A binder for this site on a stress protein from Gammaproteobacteria had to cover nonpolar methionine, valine and phenylalanine side chains, spread over helix, loop and strand, while accommodating the polar groups among them. The binder was a nanobody of 123 residues. All structures and binding outcomes below came from computation, and none from measurement.

Target sequence: MIKHVVLLNWKADVTPSQVEAVSAAFDALRQEIPEIVSYTFGPDAGIYRGNADYALIAEFRTEADLQAYVKHPRHQALMAEVTGPIMASFQSIQFKEGG

Starting nanobody: AVQLQASGGGFVQPGGSLRLSCAASGFTSSLAAMGWFRQAPGKEREFVSAIFLDYGVEYYADSVKGRFTISRDNSKNTVYLQMNSLRAEDTATYYCAATTRYGPYDADKYDYWGQGTQVTVSS

In silico complex, binder last:
């Protein structure tokens, strides 16, 4: 199993409505890409200062499935049209989990 | 450090095509994105196109959508900008840029810059 974790930071003027649109797009994507084993996402809860703005956690059976997800046209469109215009930056990590 | 070498500029008639290339060297394994900016005389530098090197997602300024295509080679150390249907207003110095961060549009997010290559569209 491969865990894919992304932390996103928004541009300074991004609104809650724009963040809700991101969540809706990820929710739709979860239903469209069968390689996704689990897909969890949301804005930072605001408990601590200095955090990223938003997180996505996805799980895949293999590296090939992760690559299929990354290259999937619907995922590509989400990055280009939904997160890209409002994103200041992101970081990601992939680690293997016992399976 | 990363060095960027841009090439492929030139003189072309309106409606013509050019292909720019930008090769990155040095510590390129940390690069997340590469892209192109342009600056015409008397104007501010503006975003043209960028690509996330591992993700493959492409970004375009509205003024070039449908006419320009960004791509990368298999090594992900070289990017290309295919410029079709060129217009006089595309005349500019084109700068290749690279960054270790994922933020495609803002020049301020790009840490490395090439020297530029001139594109001139004139009849």
């Amino acid at each position: 199993m491969i865990k894919h974790v992304v932390l996103l930071n928004w541009k300074a003027d991004v609104t809650p409505s724009q963040v809700e649109a991101v969540s809706a797009a990820f929710d739709a994507l979860r239903q469209e890409i069968p390689e996704i084993v689990s897909y969890t996402f949301g804005p930072d809860a605001g408990i601590y200062r200095g955090n990223a703005d938003y997180a996505l956690i996805a799980e895949f059976r293999t590296e090939a499935d992760l690559q299929a997800y990354v290259k999937h046209p619907r995922h590509q469109a989400l990055m280009a049209e939904v997160t890209g215009p409002i994103m200041a930056s992101f970081q990601s990590i992939q680690f293997k989990e016992g399976g | 450090a990363v060095q960027l070498q841009a090439s492929g500029g030139g003189f072309v008639q309106p409606g013509g095509s050019l292909r720019l290339s930008c090769a990155a060297s040095g510590f390129t394994s940390s690069l997340a994105a590469m892209g192109w900016f342009r600056q015409a005389p008397g104007k501010e530098r503006e975003f043209v196109s960028a690509i996330f090197l591992d993700y493959g997602v492409e970004y375009y300024a509205d003024s070039v959508k449908g006419r320009f295509t960004i791509s990368r080679d298999n090594s992900k150390n070289t990017v290309y900008l295919q410029m079709n249907s060129l217009r006089a207003e595309d005349t500019a110095t084109y700068y290749c840029a690279a960054t270790t961060r994922y933020g495609p549009y803002d020049a301020d997010k790009y840490d490395y810059w090439g020297q530029g290559t001139q594109v001139t569209v004139s009849s």

Residues were numbered sequentially along each chain, not by an antibody convention. Each variant was made from and compared with the parent sequence, the best design up to that point.

## Variant 1: Y55I

Binder Y55, in CDR2, lay against target V70, M79 and F90, with a backbone hydrogen bond to Q76 and another hydrogen bond to S92. Due to Y55I, the predicted interaction was undermined. No reliable pose emerged, but isoleucine probably lacked the reach to span helix and strand.

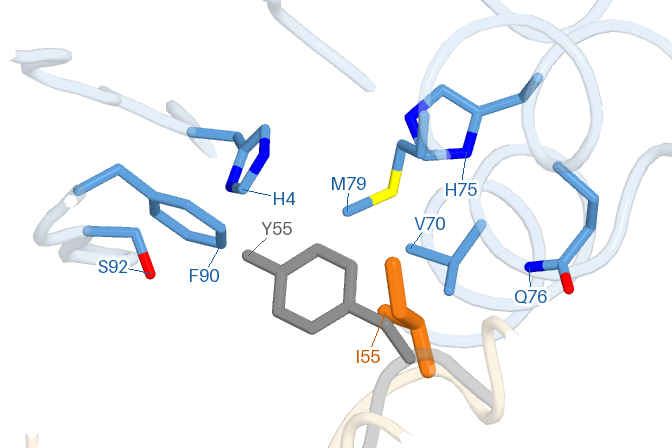
Y55I laid onto the parent pose, with the old side chain gray, the new one orange and target residues, including V70, M79 and F90, blue. Throughout, dashed lines are the polar contacts of just the one model drawn; the description keeps to bonds found in a majority of the models.

## Variant 2: Y59V, Y102M, K109Y

In CDR2, Y59 contacted target M79 and A80 and hydrogen-bonded to the M79 backbone. In CDR3, Y102 rested on target F90, and K109 grazed target A88. Under these edits, the predicted affinity moved downward. The variant could not be placed with confidence; losing two aromatic rings was a plausible cause, though no edit was isolated.

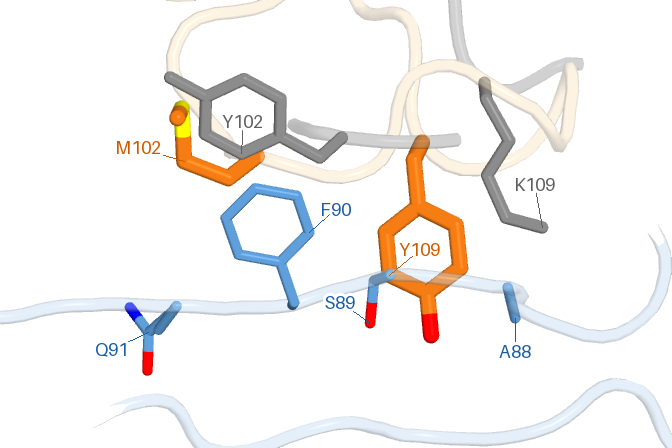
Y102M and K109Y beside target A88, S89 and F90.

## Variant 3: F52L, E58P, Y102N

In CDR2, F52 contacted target M79, M87 and F90, and E58 brushed target A80; binder Y102 also met F90. This variant was predicted to bind more strongly than the parent sequence, and all three edits were carried forward.

L52 kept only the F90 contact, and P58 remained peripheral. N102 lay against F90 and formed a backbone-to-backbone hydrogen bond with it. Pairing with the target strand may have helped, although such a bond does not require asparagine and the three edits could not be separated.

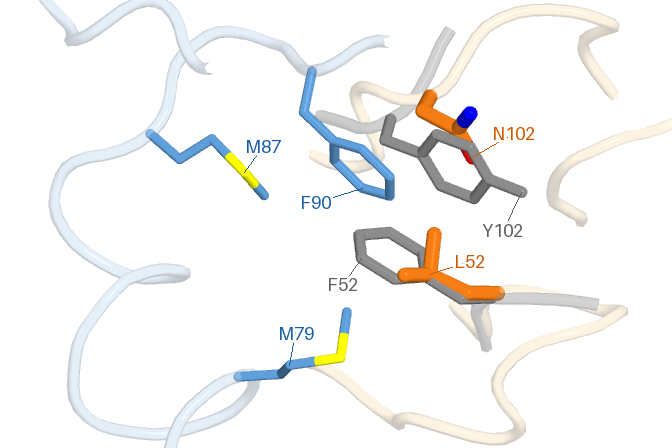
Y102N and F52L beside target M79, M87 and F90.

## Variant 4: V57Y, P104F, Y105L

V57, in CDR2, sat against target M79 and A80. In CDR3, P104 had no stable contact, and Y105 hydrogen-bonded to the backbone of target G84. Predicted binding was greatly weakened relative to the parent sequence, and the pose was uncertain. Crowding at the helix, an altered loop shape or loss of the Y105 hydroxyl could have contributed.

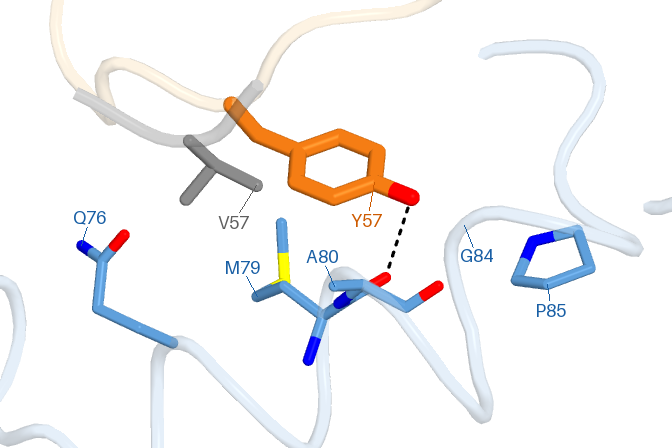
V57Y beside target Q76, M79 and A80.

## Variant 5: Y55N, N102D, G103A, Y105L

Binder Y55 bridged the target's helix and strand, while N102 paired with target F90, G103 skimmed target A88 and S89, and Y105 bonded to target G84. Due to these edits, the modelled interaction was severely undermined. No dependable structure resulted, but removal of the two tyrosines offered a likely explanation.

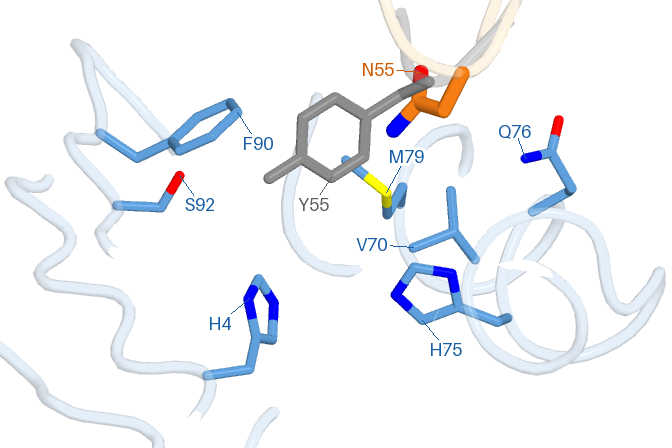
Y55N laid onto the parent pose, near target V70, M79 and F90.

## Variant 6: Y55V

Binder Y55 touched target V70, M79 and F90 and hydrogen-bonded to Q76 and S92. Under Y55V, the computed affinity moved sharply downward, leaving no trustworthy pose. As with isoleucine, nonpolar character alone appeared insufficient to replace the long aromatic side chain.

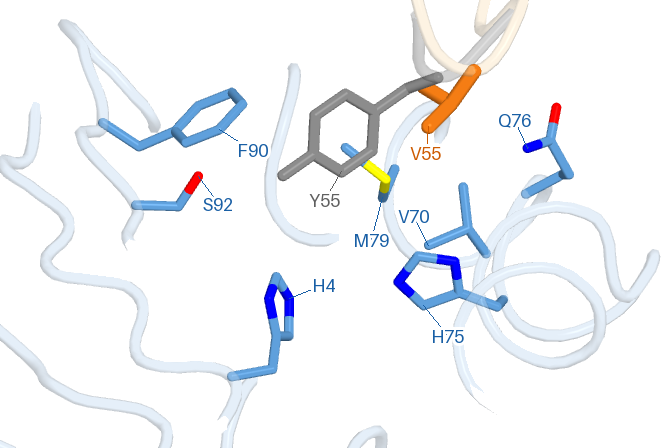
Y55V laid onto the parent pose, near target V70, M79 and F90.

## Variant 7: Y59W

Binder Y59 now hydrogen-bonded to the backbone of target M79 and rested on G84. In the prediction, the Y59W variant seemed to bind less strongly than the parent sequence. W59 contacted target G84 and M87 but lost the hydrogen bond, suggesting that the larger ring fitted less well despite its added contact.

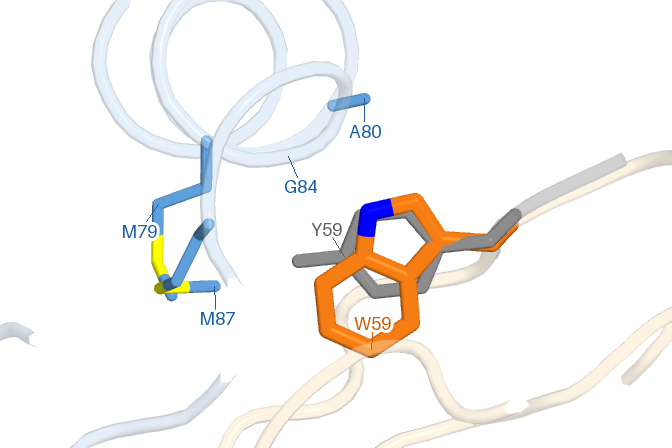
Y59W beside target M79, G84 and M87.

## Variant 8: P104E

Binder P104 made no persistent contact with the target in this parent sequence. For P104E, the prediction was greatly weakened binding, with no well-defined pose. Contacts did not explain this; proline may have shaped CDR3, or a charge may have been poorly tolerated near target M87.

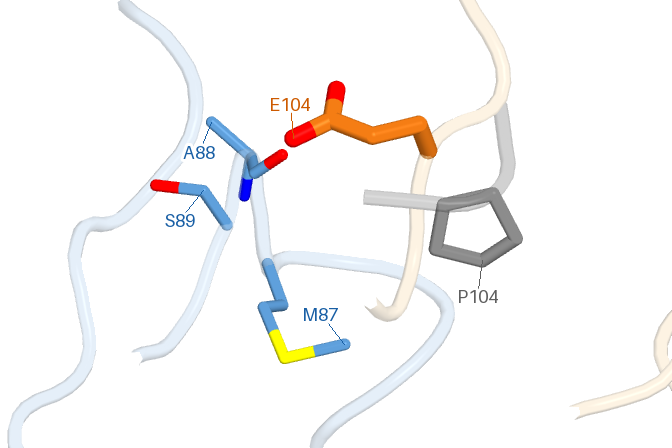
P104E laid onto the parent pose, near target M87, A88 and S89.

## Variant 9: G103D

Binder G103 only brushed A88 and S89 on the target strand. Due to G103D, the predicted interaction was reinforced, and the edit joined the parent sequence. D103 lay against S89 and hydrogen-bonded to it, so the gain probably came from giving this serine a polar partner.

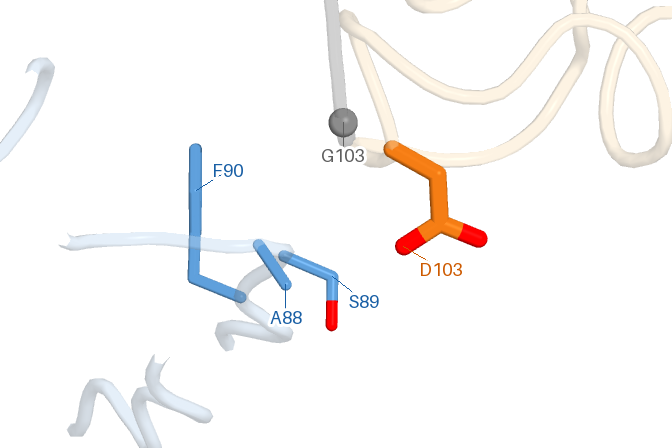
G103D beside target A88, S89 and F90.

## Variant 10: P58R, Y59N, D103S, P104A

Binder P58 grazed target A80, Y59 covered target G84 and M87, D103 bonded to target S89, and P104 now touched M87. Under these edits, the expected affinity moved far downward. The binder could not be positioned reliably; removing both rings beside M87 may have uncovered that nonpolar patch.

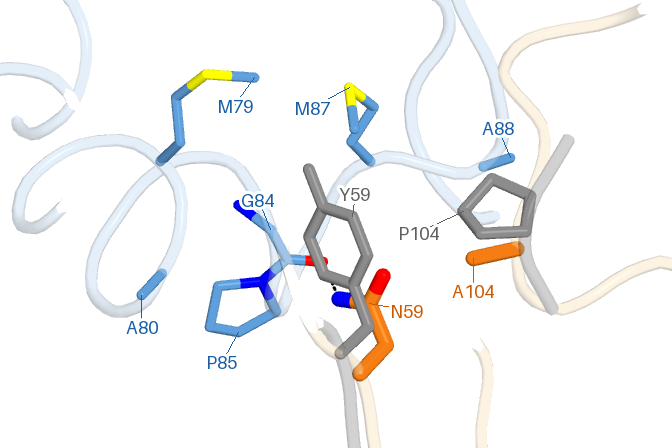
Y59N and P104A beside target M79, G84 and M87.

## Variant 11: D54F, P58T, N102F, D103G

In CDR2, D54 had no lasting contact and P58 skimmed target A80; in CDR3, N102 and D103 bonded to target F90 and S89, respectively. This variant was predicted to bind much less strongly than the parent sequence. Its pose was unresolved, though disrupted hydrogen bonding along the strand was a possible cause.

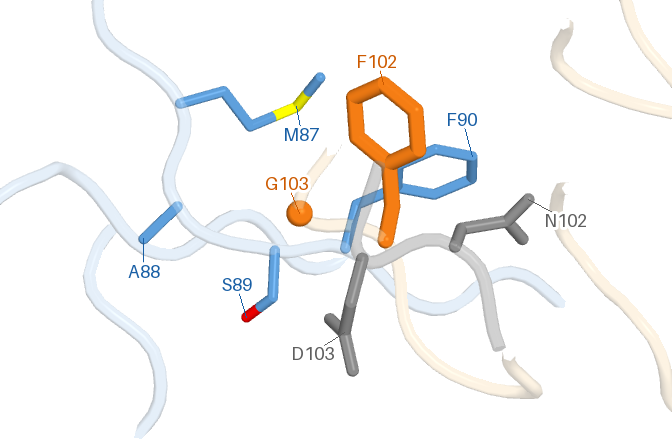
N102F and D103G beside target S89 and F90.

## Variant 12: G56N, Y59E, N102M

Binder G56, in CDR2, lightly touched target Q76, while Y59 covered target G84 and M87 and N102 paired with target F90. Computed binding was greatly weakened relative to the parent sequence, and no convincing pose was found. One possible cost was exchanging an aromatic ring for a carboxylate over nonpolar surface.

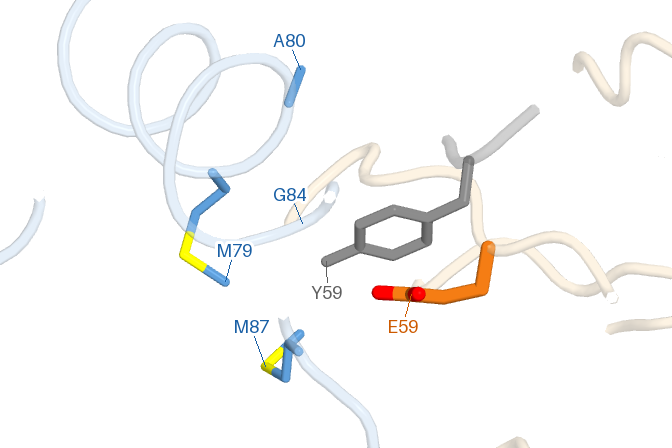
Y59E beside target M79, G84 and M87.

## Variant 13: T28I, G56D, N102F

Binder T28, in CDR1, had no stable contact; G56 grazed target Q76, and N102 paired with target F90. Due to these edits, the modelled interaction was undermined.

I28 stayed out of the interface, D56 formed a salt bridge with target K71, and binder Y55 gained contact with target H75. F102 still touched F90 but lacked the backbone hydrogen bond, a loss that may have outweighed those gains.

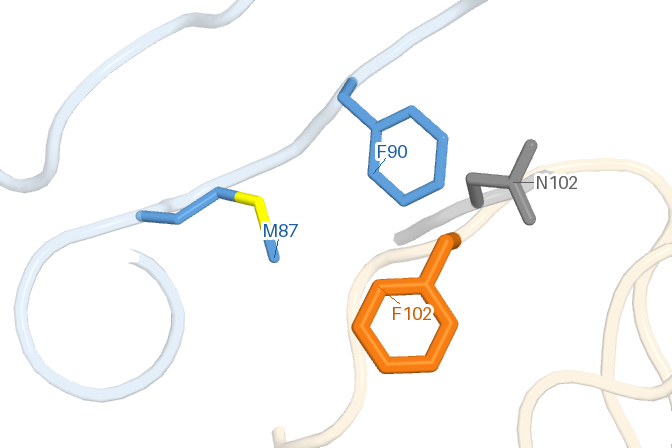
N102F beside target M87 and F90.

## Variant 14: G56Q, N102Y, D103S, D106N

Binder G56 brushed target Q76, N102 and D103 bonded to target F90 and S89, and D106, in CDR3, had no lasting contact. Under these edits, the predicted affinity moved upward, and all four entered the parent sequence.

Y102 kept both the F90 contact and the backbone hydrogen bond, while binder Y55 gained target H75. Q56 remained marginal, N106 stayed unengaged, and S103 gave up the S89 bond. An aromatic ring combined with intact backbone pairing may have compensated, but no single edit could be credited.

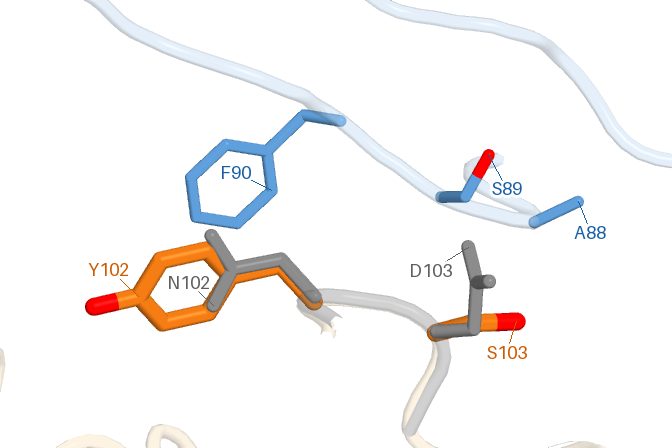
N102Y and D103S beside target A88, S89 and F90.

## Variant 15: D108E

Binder D108, in CDR3, had no persistent target contact. The D108E variant was predicted to bind about as strongly as the parent sequence and was not carried forward. E108 was likewise unengaged, so a longer side chain of the same charge presumably mattered little.

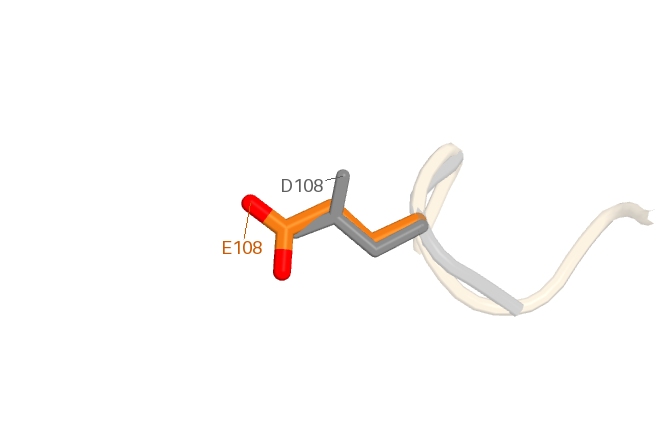
D108E, with no target residue near enough to be drawn.

## Variant 16: Y55V, Y59G, Y102G, Y105I

Binder Y55 engaged target V70, H75, Q76, M79 and F90. Y59 rested on target G84, Y102 paired with F90, and Y105 touched target K11 and bonded to the G84 backbone. With these edits, predicted binding was greatly weakened and no reliable pose remained, probably because so much aromatic contact surface had been removed.

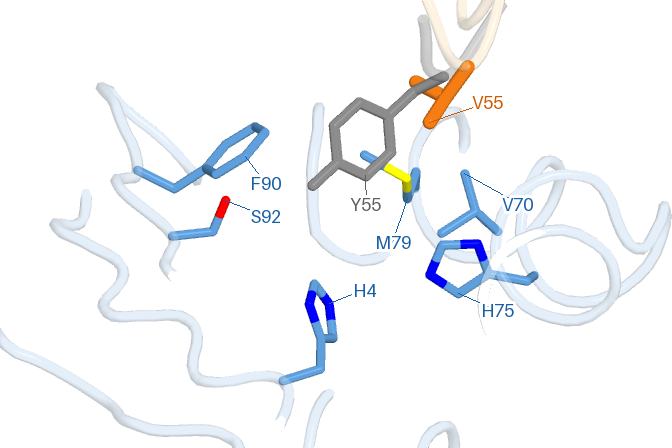
Y55V laid onto the parent pose, near target V70, H75, M79 and F90.

## The final design and what the predictions favored

Variant 14 was the best overall, with far better predicted binding than the start. It differed by F52L, G56Q, E58P, G103S and D106N, position 102 having returned to tyrosine.

Final sequence: AVQLQASGGGFVQPGGSLRLSCAASGFTSSLAAMGWFRQAPGKEREFVSAILLDYQVPYYADSVKGRFTISRDNSKNTVYLQMNSLRAEDTATYYCAATTRYSPYNADKYDYWGQGTQVTVSS

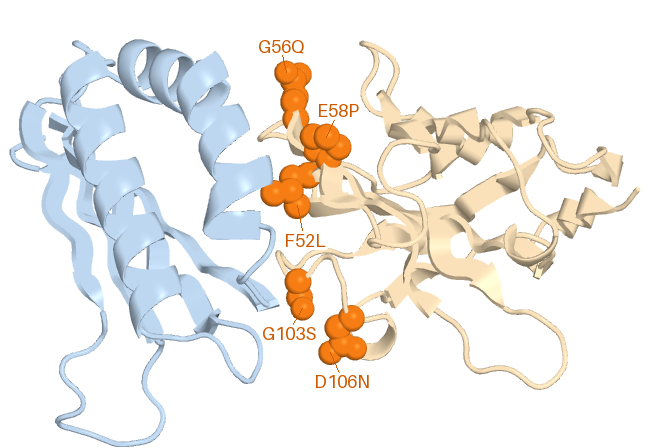
The final complex, with the target pale blue, the binder pale orange and side chains that differ from the start as orange spheres.

The predictions favored an interface carried by binder tyrosines: Y55 spanning the target helix and F90, Y59 over target G84, and Y105 reaching target K11 and the G84 backbone. Compact nonpolar binder residues filled in around them, with L52 on target F90, V57 on target Q76, M79 and A80, and P104 on target M87. At binder position 102, both asparagine and tyrosine appeared in improved designs, each paired with the F90 backbone. A small polar residue suited position 103, where aspartate helped on its own but was not indispensable.

The clearest changes to avoid, from single edits, were branched aliphatic residues at binder position 55, tryptophan at 59 and glutamate at 104. Evidence for positions 52, 57, 102 and 105 came only from combined edits and was less certain. Added contacts, even a salt bridge, did not secure better predicted binding in variants that lost a hydrogen bond to the target backbone.